Scientist: The target is the Tol-pal system-associated acyl-CoA thioesterase from a Gammaproteobacteria bacterium.

Target sequence: MKEPRSAAPAFWFPVRVYWEDTDAGNVVYYAGYLRFMERARSEWLRARGIDQAGLLRNERVQFVVAEAQIRYHRPAHYDDQLQVSVRVREQRRASLVMEQEIRRSTVDGERLISATIRVACIDADNQKPRPLPPVMAQGAAT

Starting binder: GRRWVLLVAVLELAPGAPLRDASFVERIMEEVLRALHRYISSSDPDIEIRFAFDADGRFLLSLYIRIDGEDEPRVREALREVVERLRRRR

Predicted structure:
């Protein structure tokens, strides 16, 4: 049985593929998609009013990818316009489990990448897990 | 012909580095995939990648990729060599 698409709406962030993102065959490097997904997660946080630089500077909190499963279905090419999604699947005390997709052109376009990402909240100085900041713990809708 | 293979690597890394630097995972992935690049189709890259950090801070990587079966020994050797280089860099 196929699971319903979403319990919460996804955040979408547009990314243009530039030459620096691609190899000699004009396709995005596999690790480049990690950068696109990280940008989308960063912009998702910004849209929620969360200042990551301030958290690091003032509270010594940072977010890191602790686990990922990434499926590469089709490549993105130079000059593609991409839509990168962020949706929280599960919120734990010190981490978020997120689902991300990358689609060509529009949010309903060809799916290129799908991923499940667990992002851990850590102390920047000793790398130990810390509880999510209160603004994150208020729920992860959008 | 071409077939799916599972590749697994474990990297013991410097304390703190993997969880502190988001670009660290990107660098590891670039190094590994660059080492395997000539064995993977750039136009049809149907690849599944998983990674995680264990309780001791080791980086666990598995790649499920499609390669020419004749290349499998070379692909495994290339992975071993890049993992060894990454370990030496601390």
């Amino acid at each position: 049985m196929k699971e319903p698409r979403s319990a919460a709406p996804a955040f979408w962030f547009p990314v243009r593929v530039y030459w620096e993102d691609t190899d000699a065959g004009n396709v995005v490097y596999y690790a480049g998609y990690l950068r696109f997904m990280e940008r989308a997660r960063s912009e998702w946080l910004r849209a929620r009013g969360i200042d990551q630089a301030g958290l690091l500077r003032n509270e010594r909190v940072q977010f890191v990818v602790a686990e990922a499963q990434i499926r590469y279905h089709r490549p993105a090419h130079y000059d593609d316009q991409l839509q990168v999604s962020v949706r929280v699947r599960e919120q734990r005390r010190a981490s978020l489990v997120m689902e991300q997709e990358i689609r060509r052109s529009t949010v309903d376009g060809e799916r290129l990448i799908s991923a499940t990402i667990r992002v851990a909240c850590i102390d920047a100085d000793n790398q130990k897990p810390r509880p999510l900041p209160p603004v994150m713990a208020q729920g992860a809708a959008t | 012909g071409r077939r799916w293979v599972l590749l697994v690597a474990v990297l013991e890394l410097a304390p703190g580095a993997p969880l502190r630097d988001a670009s660290f995972v990107e660098r590891i992935m670039e190094e590994v995939l660059r080492a395997l690049h000539r064995y993977i189709s750039s136009s049809d890259p149907d690849i599944e990648i998983r990674f995680a950090f264990d309780a001791d801070g080791r980086f666990l990587l598995s790649l499920y990729i499609r390669i020419d079966g004749e290349d499998e020994p070379r692909v495994r050797e290339a992975l071993r060599e890049v993992v060894e280089r990454l370990r030496r860099r601390r």

Every structure and binding effect here is a prediction rather than a measurement.

With E26Y and L33G, does the binder hold the target any differently?

Colleague: Yes, it is predicted to hold on better, and both changes stay. On the binder's first helix, Y26 meets target L34 and R35 as glutamate did, perhaps covering them better with its ring. G33 gives up most of leucine's contact with target Y30, while binder S43 gains a backbone hydrogen bond to target R74. Neither change can take the credit alone.

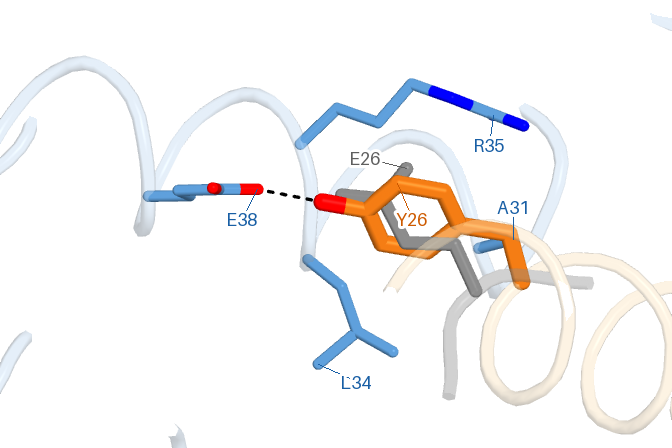
E26Y near target L34 and R35, with the old side chain gray, the new one orange and target residues blue. Dashes in these pictures mark polar contacts in a single prediction; the text counts only contacts that most of the models share.

Scientist: Would I40T with A52Y bind differently from the running best?

Colleague: Yes, more weakly in the prediction. Loop residue I40 only grazes target Y30, whereas threonine hydrogen-bonds to it. On the binder's second strand, Y52 rests against target E67 as alanine did. These contacts don't explain the decline.

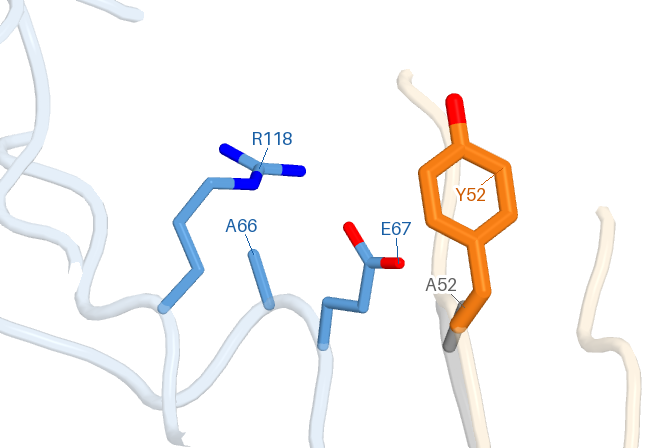
A52Y beside target A66, E67 and R118.

Scientist: Does S43P with F53E damage binding?

Colleague: It does; predicted binding suffers badly. Proline in the binder's loop loses serine's hydrogen bond to target R74 and just brushes P75. E53 loses phenylalanine's backbone bond to target A66, which may loosen the pairing of binder and target strands. New contacts between binder H37 and target D23 don't compensate.

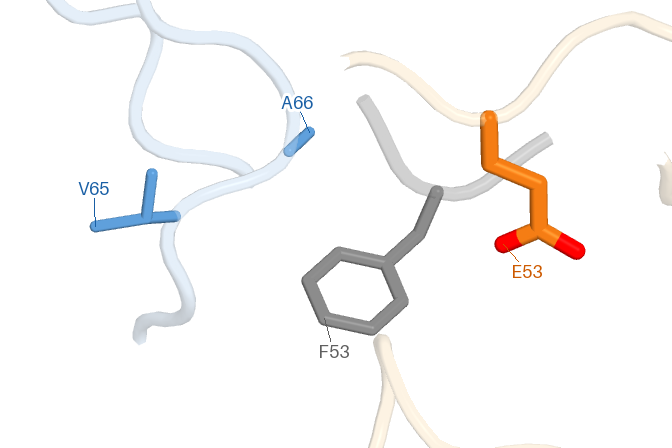
F53E beside target V65 and A66.

Scientist: Does binding get worse or better with D44N and R50K?

Colleague: Most likely neither, by the prediction. N44 hydrogen-bonds to target R74, which aspartate hardly reached, but binder S43 loses its bond there, so the effects may cancel. K50 keeps arginine's positive charge and its contact with target Q69.

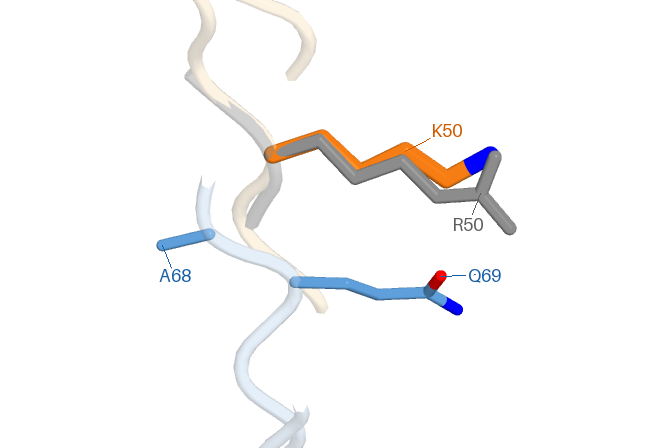
R50K beside target A68 and Q69.

Scientist: Do E48Y, F51Q and A52K together make a weaker binder?

Colleague: Yes, a far weaker one is predicted, despite a few new contacts elsewhere. All lie on the second strand. Y48 keeps glutamate's contacts with target Q69 and R71, and K52 still meets target E67. Q51 retains the backbone bond to target A68 but loses phenylalanine's contact with V65. A polar amide may suit that hydrophobic spot poorly, though this trial cannot isolate it.

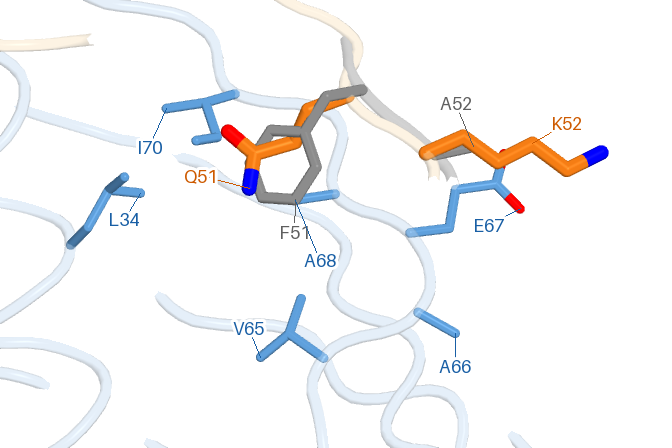
F51Q and A52K along target V65 to I70, with L34 also drawn.

Scientist: Would L19Y, P45L and F51Y count as affinity-maturing changes?

Colleague: Yes, predicted affinity rises, and this becomes the running best. Loop residue L19 scarcely reached target V64, while tyrosine lies against V64, A66 and I122. P45 touched target H73; leucine spans Y72 through P75 and forms a backbone bond with H73, perhaps using the amide hydrogen that proline lacks. Binder D44 gains a salt bridge to target R74, and D46 a backbone bond to target Y72. Y51 preserves phenylalanine's contacts. The broader interface plausibly explains the joint gain.

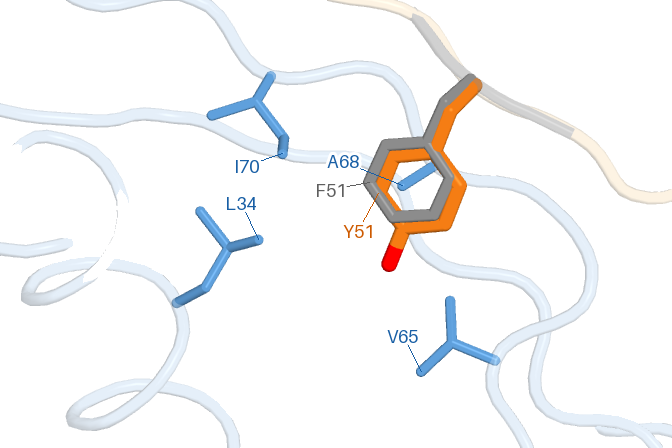
F51Y among target L34, V65, A68 and I70.

Scientist: If we swap in I47L, does the hold change?

Colleague: Not really; the prediction is much as before, so isoleucine stays. Leucine keeps this strand position's backbone bond and contact with target Y72, and also reaches target Y30. Either hydrophobic shape seems to fit.

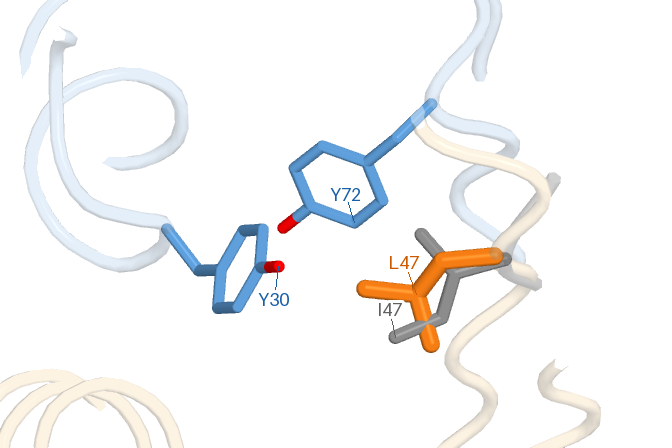
I47L beside target Y30 and Y72.

Scientist: Would Y26Q with R50E alter binding?

Colleague: Yes, it is expected to be much weaker. Tyrosine lay against target L34 and R35, whereas glutamine only skims A31 and R35. E50 still touches target Q69 but reverses the charge, and binder D46 loses its backbone bond to target Y72. The missing ring, the acid or both could be responsible.

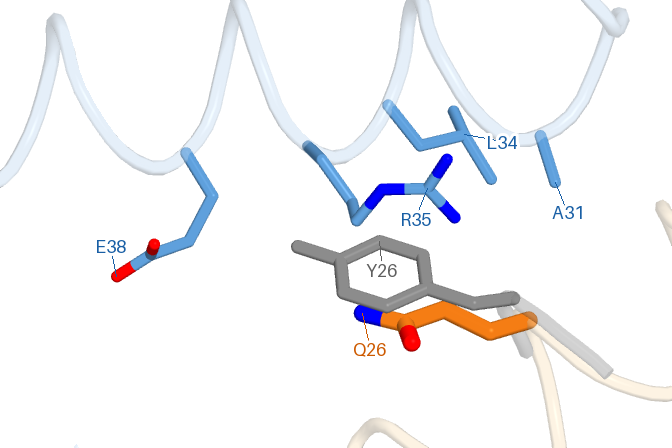
Y26Q near target A31, L34, R35 and E38.

Scientist: Does the binder change R34Q harm binding?

Colleague: It doesn't; computed binding is stable. This helix arginine has no steady target contact, and glutamine only brushes target Y29, so little seems at stake.

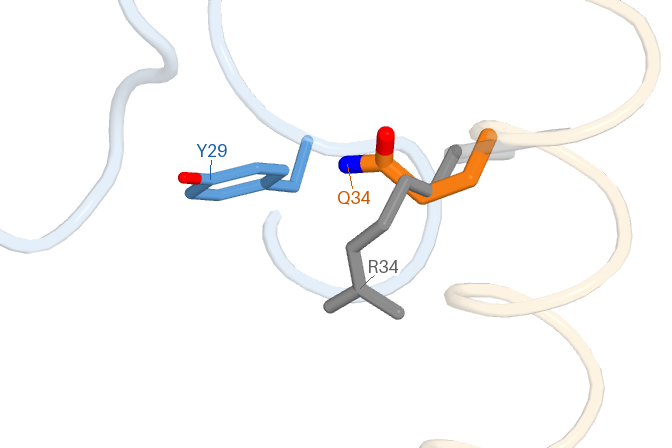
R34Q near target Y29.

Scientist: Is binding worse or better with M29V?

Colleague: Better, according to the prediction, and we keep it. Methionine touched target A31; valine touches both Y30 and A31. Next door, binder E30 trades its salt bridge with target R35 for contact with target Y29 and hydrogen bonds to the backbone of target Y30 and A31. The shorter side chain may let the helices settle together more snugly.

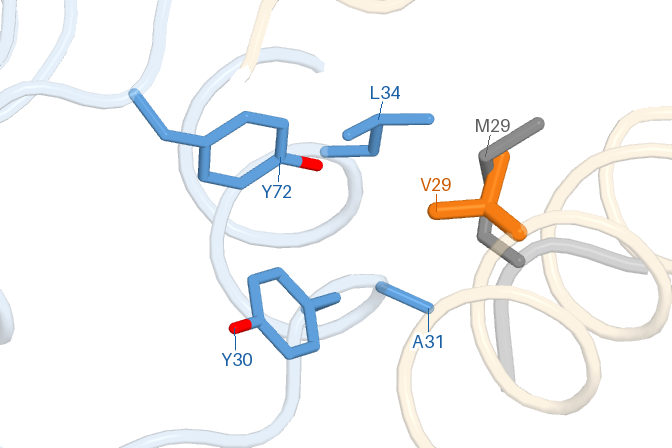
M29V among target Y30, A31, L34 and Y72.

Scientist: Does S23E weaken the binder?

Colleague: No, modelled binding is essentially unchanged, so serine stays. This helix position goes from no lasting contact to a salt bridge with target R35. Such a pair may gain little because water already satisfies both charges.

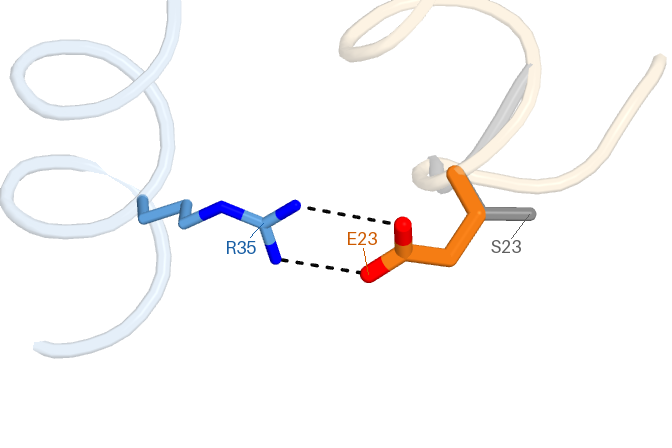
S23E near target R35.

Scientist: Would S42P mature affinity?

Colleague: No, it erodes predicted affinity. Serine grazed target P75, while proline meets target V27. Binder L45 and I47 now reach target Y30, and D46 pairs with target R71. However, binder E30 and H37 lose hydrogen bonds to target Y30, and D44 loses its salt bridge to target R74. Proline's rigidity may reshape the loop at their expense.

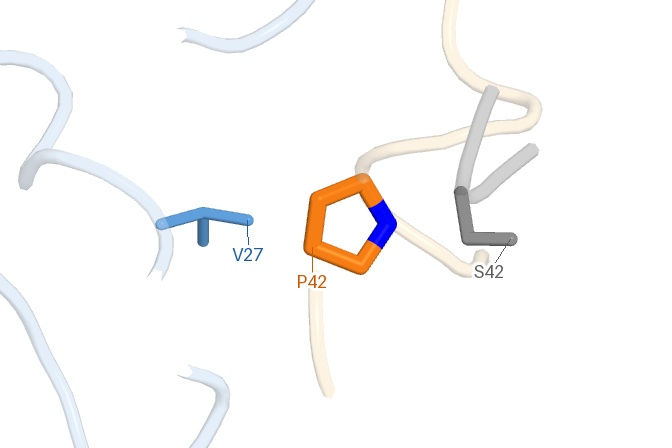
S42P beside target V27.

Scientist: Does the R50M variant hold on any differently?

Colleague: Not really, in the prediction, so arginine remains. Methionine lies against target Q69 just as arginine did, and binder I47 picks up target Y30. A positive charge appears unnecessary here.

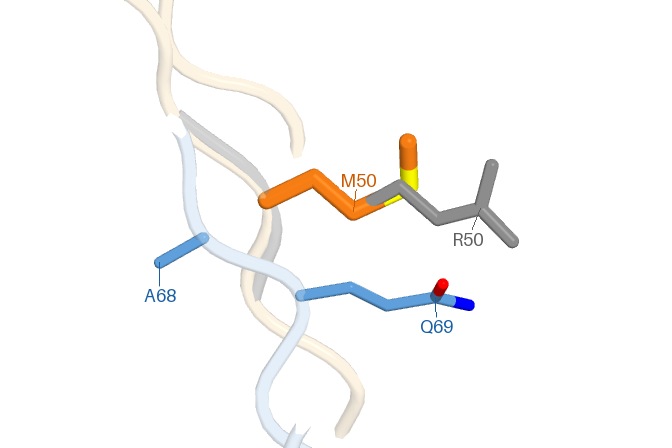
R50M beside target A68 and Q69.

Scientist: Would Y51R bind differently from the running best?

Colleague: Yes, far more weakly by prediction. Tyrosine rests on target V65 and A68 and shares a backbone bond with A68. The arginine variant cannot be placed reliably, so its contacts are unknown. Putting a charge against those hydrophobic residues is probably costly.

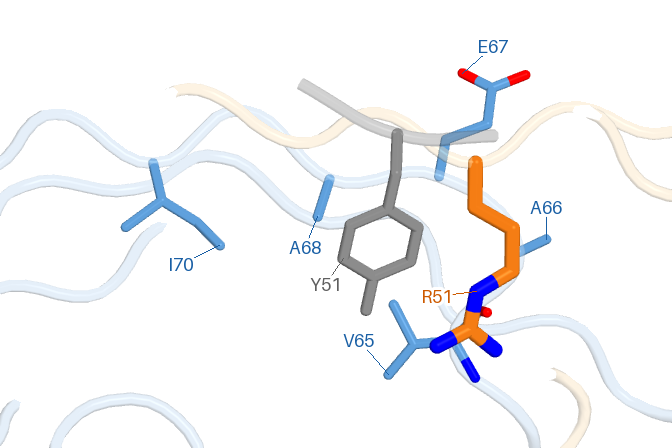
Y51R along target V65 to I70, with the variant laid onto the earlier design's pose.

Scientist: Does I47L with F53W damage binding?

Colleague: It doesn't; predicted binding holds level, and neither is kept. L47 again adds target Y30, and W53 preserves phenylalanine's contact and backbone bond with target A66. Binder Y19 loses target A66 and I122, while R20 gains target V64, and R50 comes near the like-charged target R71. Gains and losses may balance.

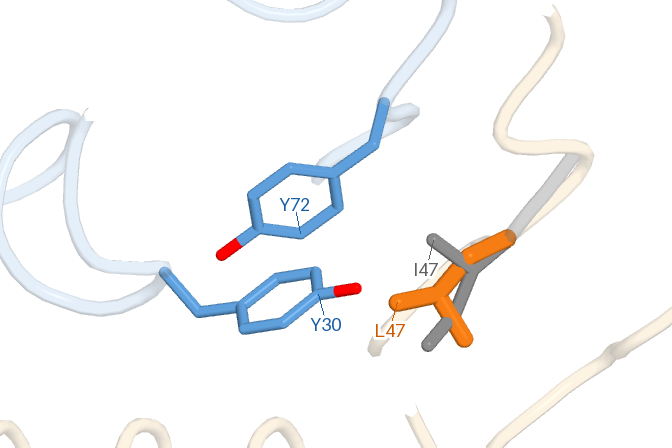
I47L, from the variant also carrying F53W, beside target Y30 and Y72.

Scientist: Does binding get worse or better with Y51K?

Colleague: Much worse, the prediction says. As with arginine, no trustworthy placement emerges to compare with tyrosine's fit on target V65 and A68. Together with the variant containing Q51, this suggests the site favors an aromatic ring over a flexible polar chain.

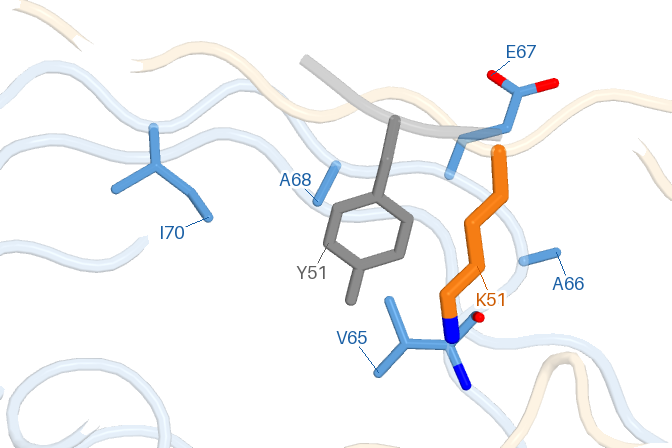
Y51K along target V65 to I70, with the variant laid onto the earlier design's pose.

Scientist: Which design is best overall?

Colleague: The one carrying L19Y, E26Y, M29V, L33G, P45L and F51Y. It is predicted to bind far better than the start, with a confidently modelled interface.

Final binder: GRRWVLLVAVLELAPGAPYRDASFVYRIVEEVGRALHRYISSSDLDIEIRYAFDADGRFLLSLYIRIDGEDEPRVREALREVVERLRRRR

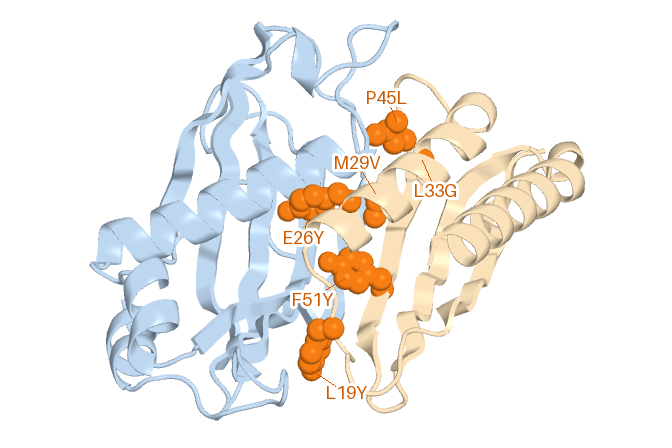
The final complex, with the target pale blue, the binder pale orange and side chains that differ from the start as orange spheres.

Scientist: What does this target want from a binder?

Colleague: The predictions favor backbone pairing along target A66 to H73, supplied by binder residues 45 to 53. Along that stretch they favor an aromatic at 51 against target V65 and A68, an aromatic at 53, and isoleucine or leucine at 47 against target Y72. Position 50 tolerates arginine, lysine or methionine.

On the helix, they favor compact V29, with E30 and H37 hydrogen-bonding to the target around Y30. Y26 against target L34 and R35, Y19 against target V64 and I122, and L45 along target Y72 to P75 extend the interface, though each arrived with other changes.

They disfavor arginine or lysine at 51 and proline at 42. Q26, P43, E50, Q51 and E53 deserve caution, since each appears only within a combination predicted to be far weaker. An extra contact alone, even a salt bridge, need not improve predicted binding.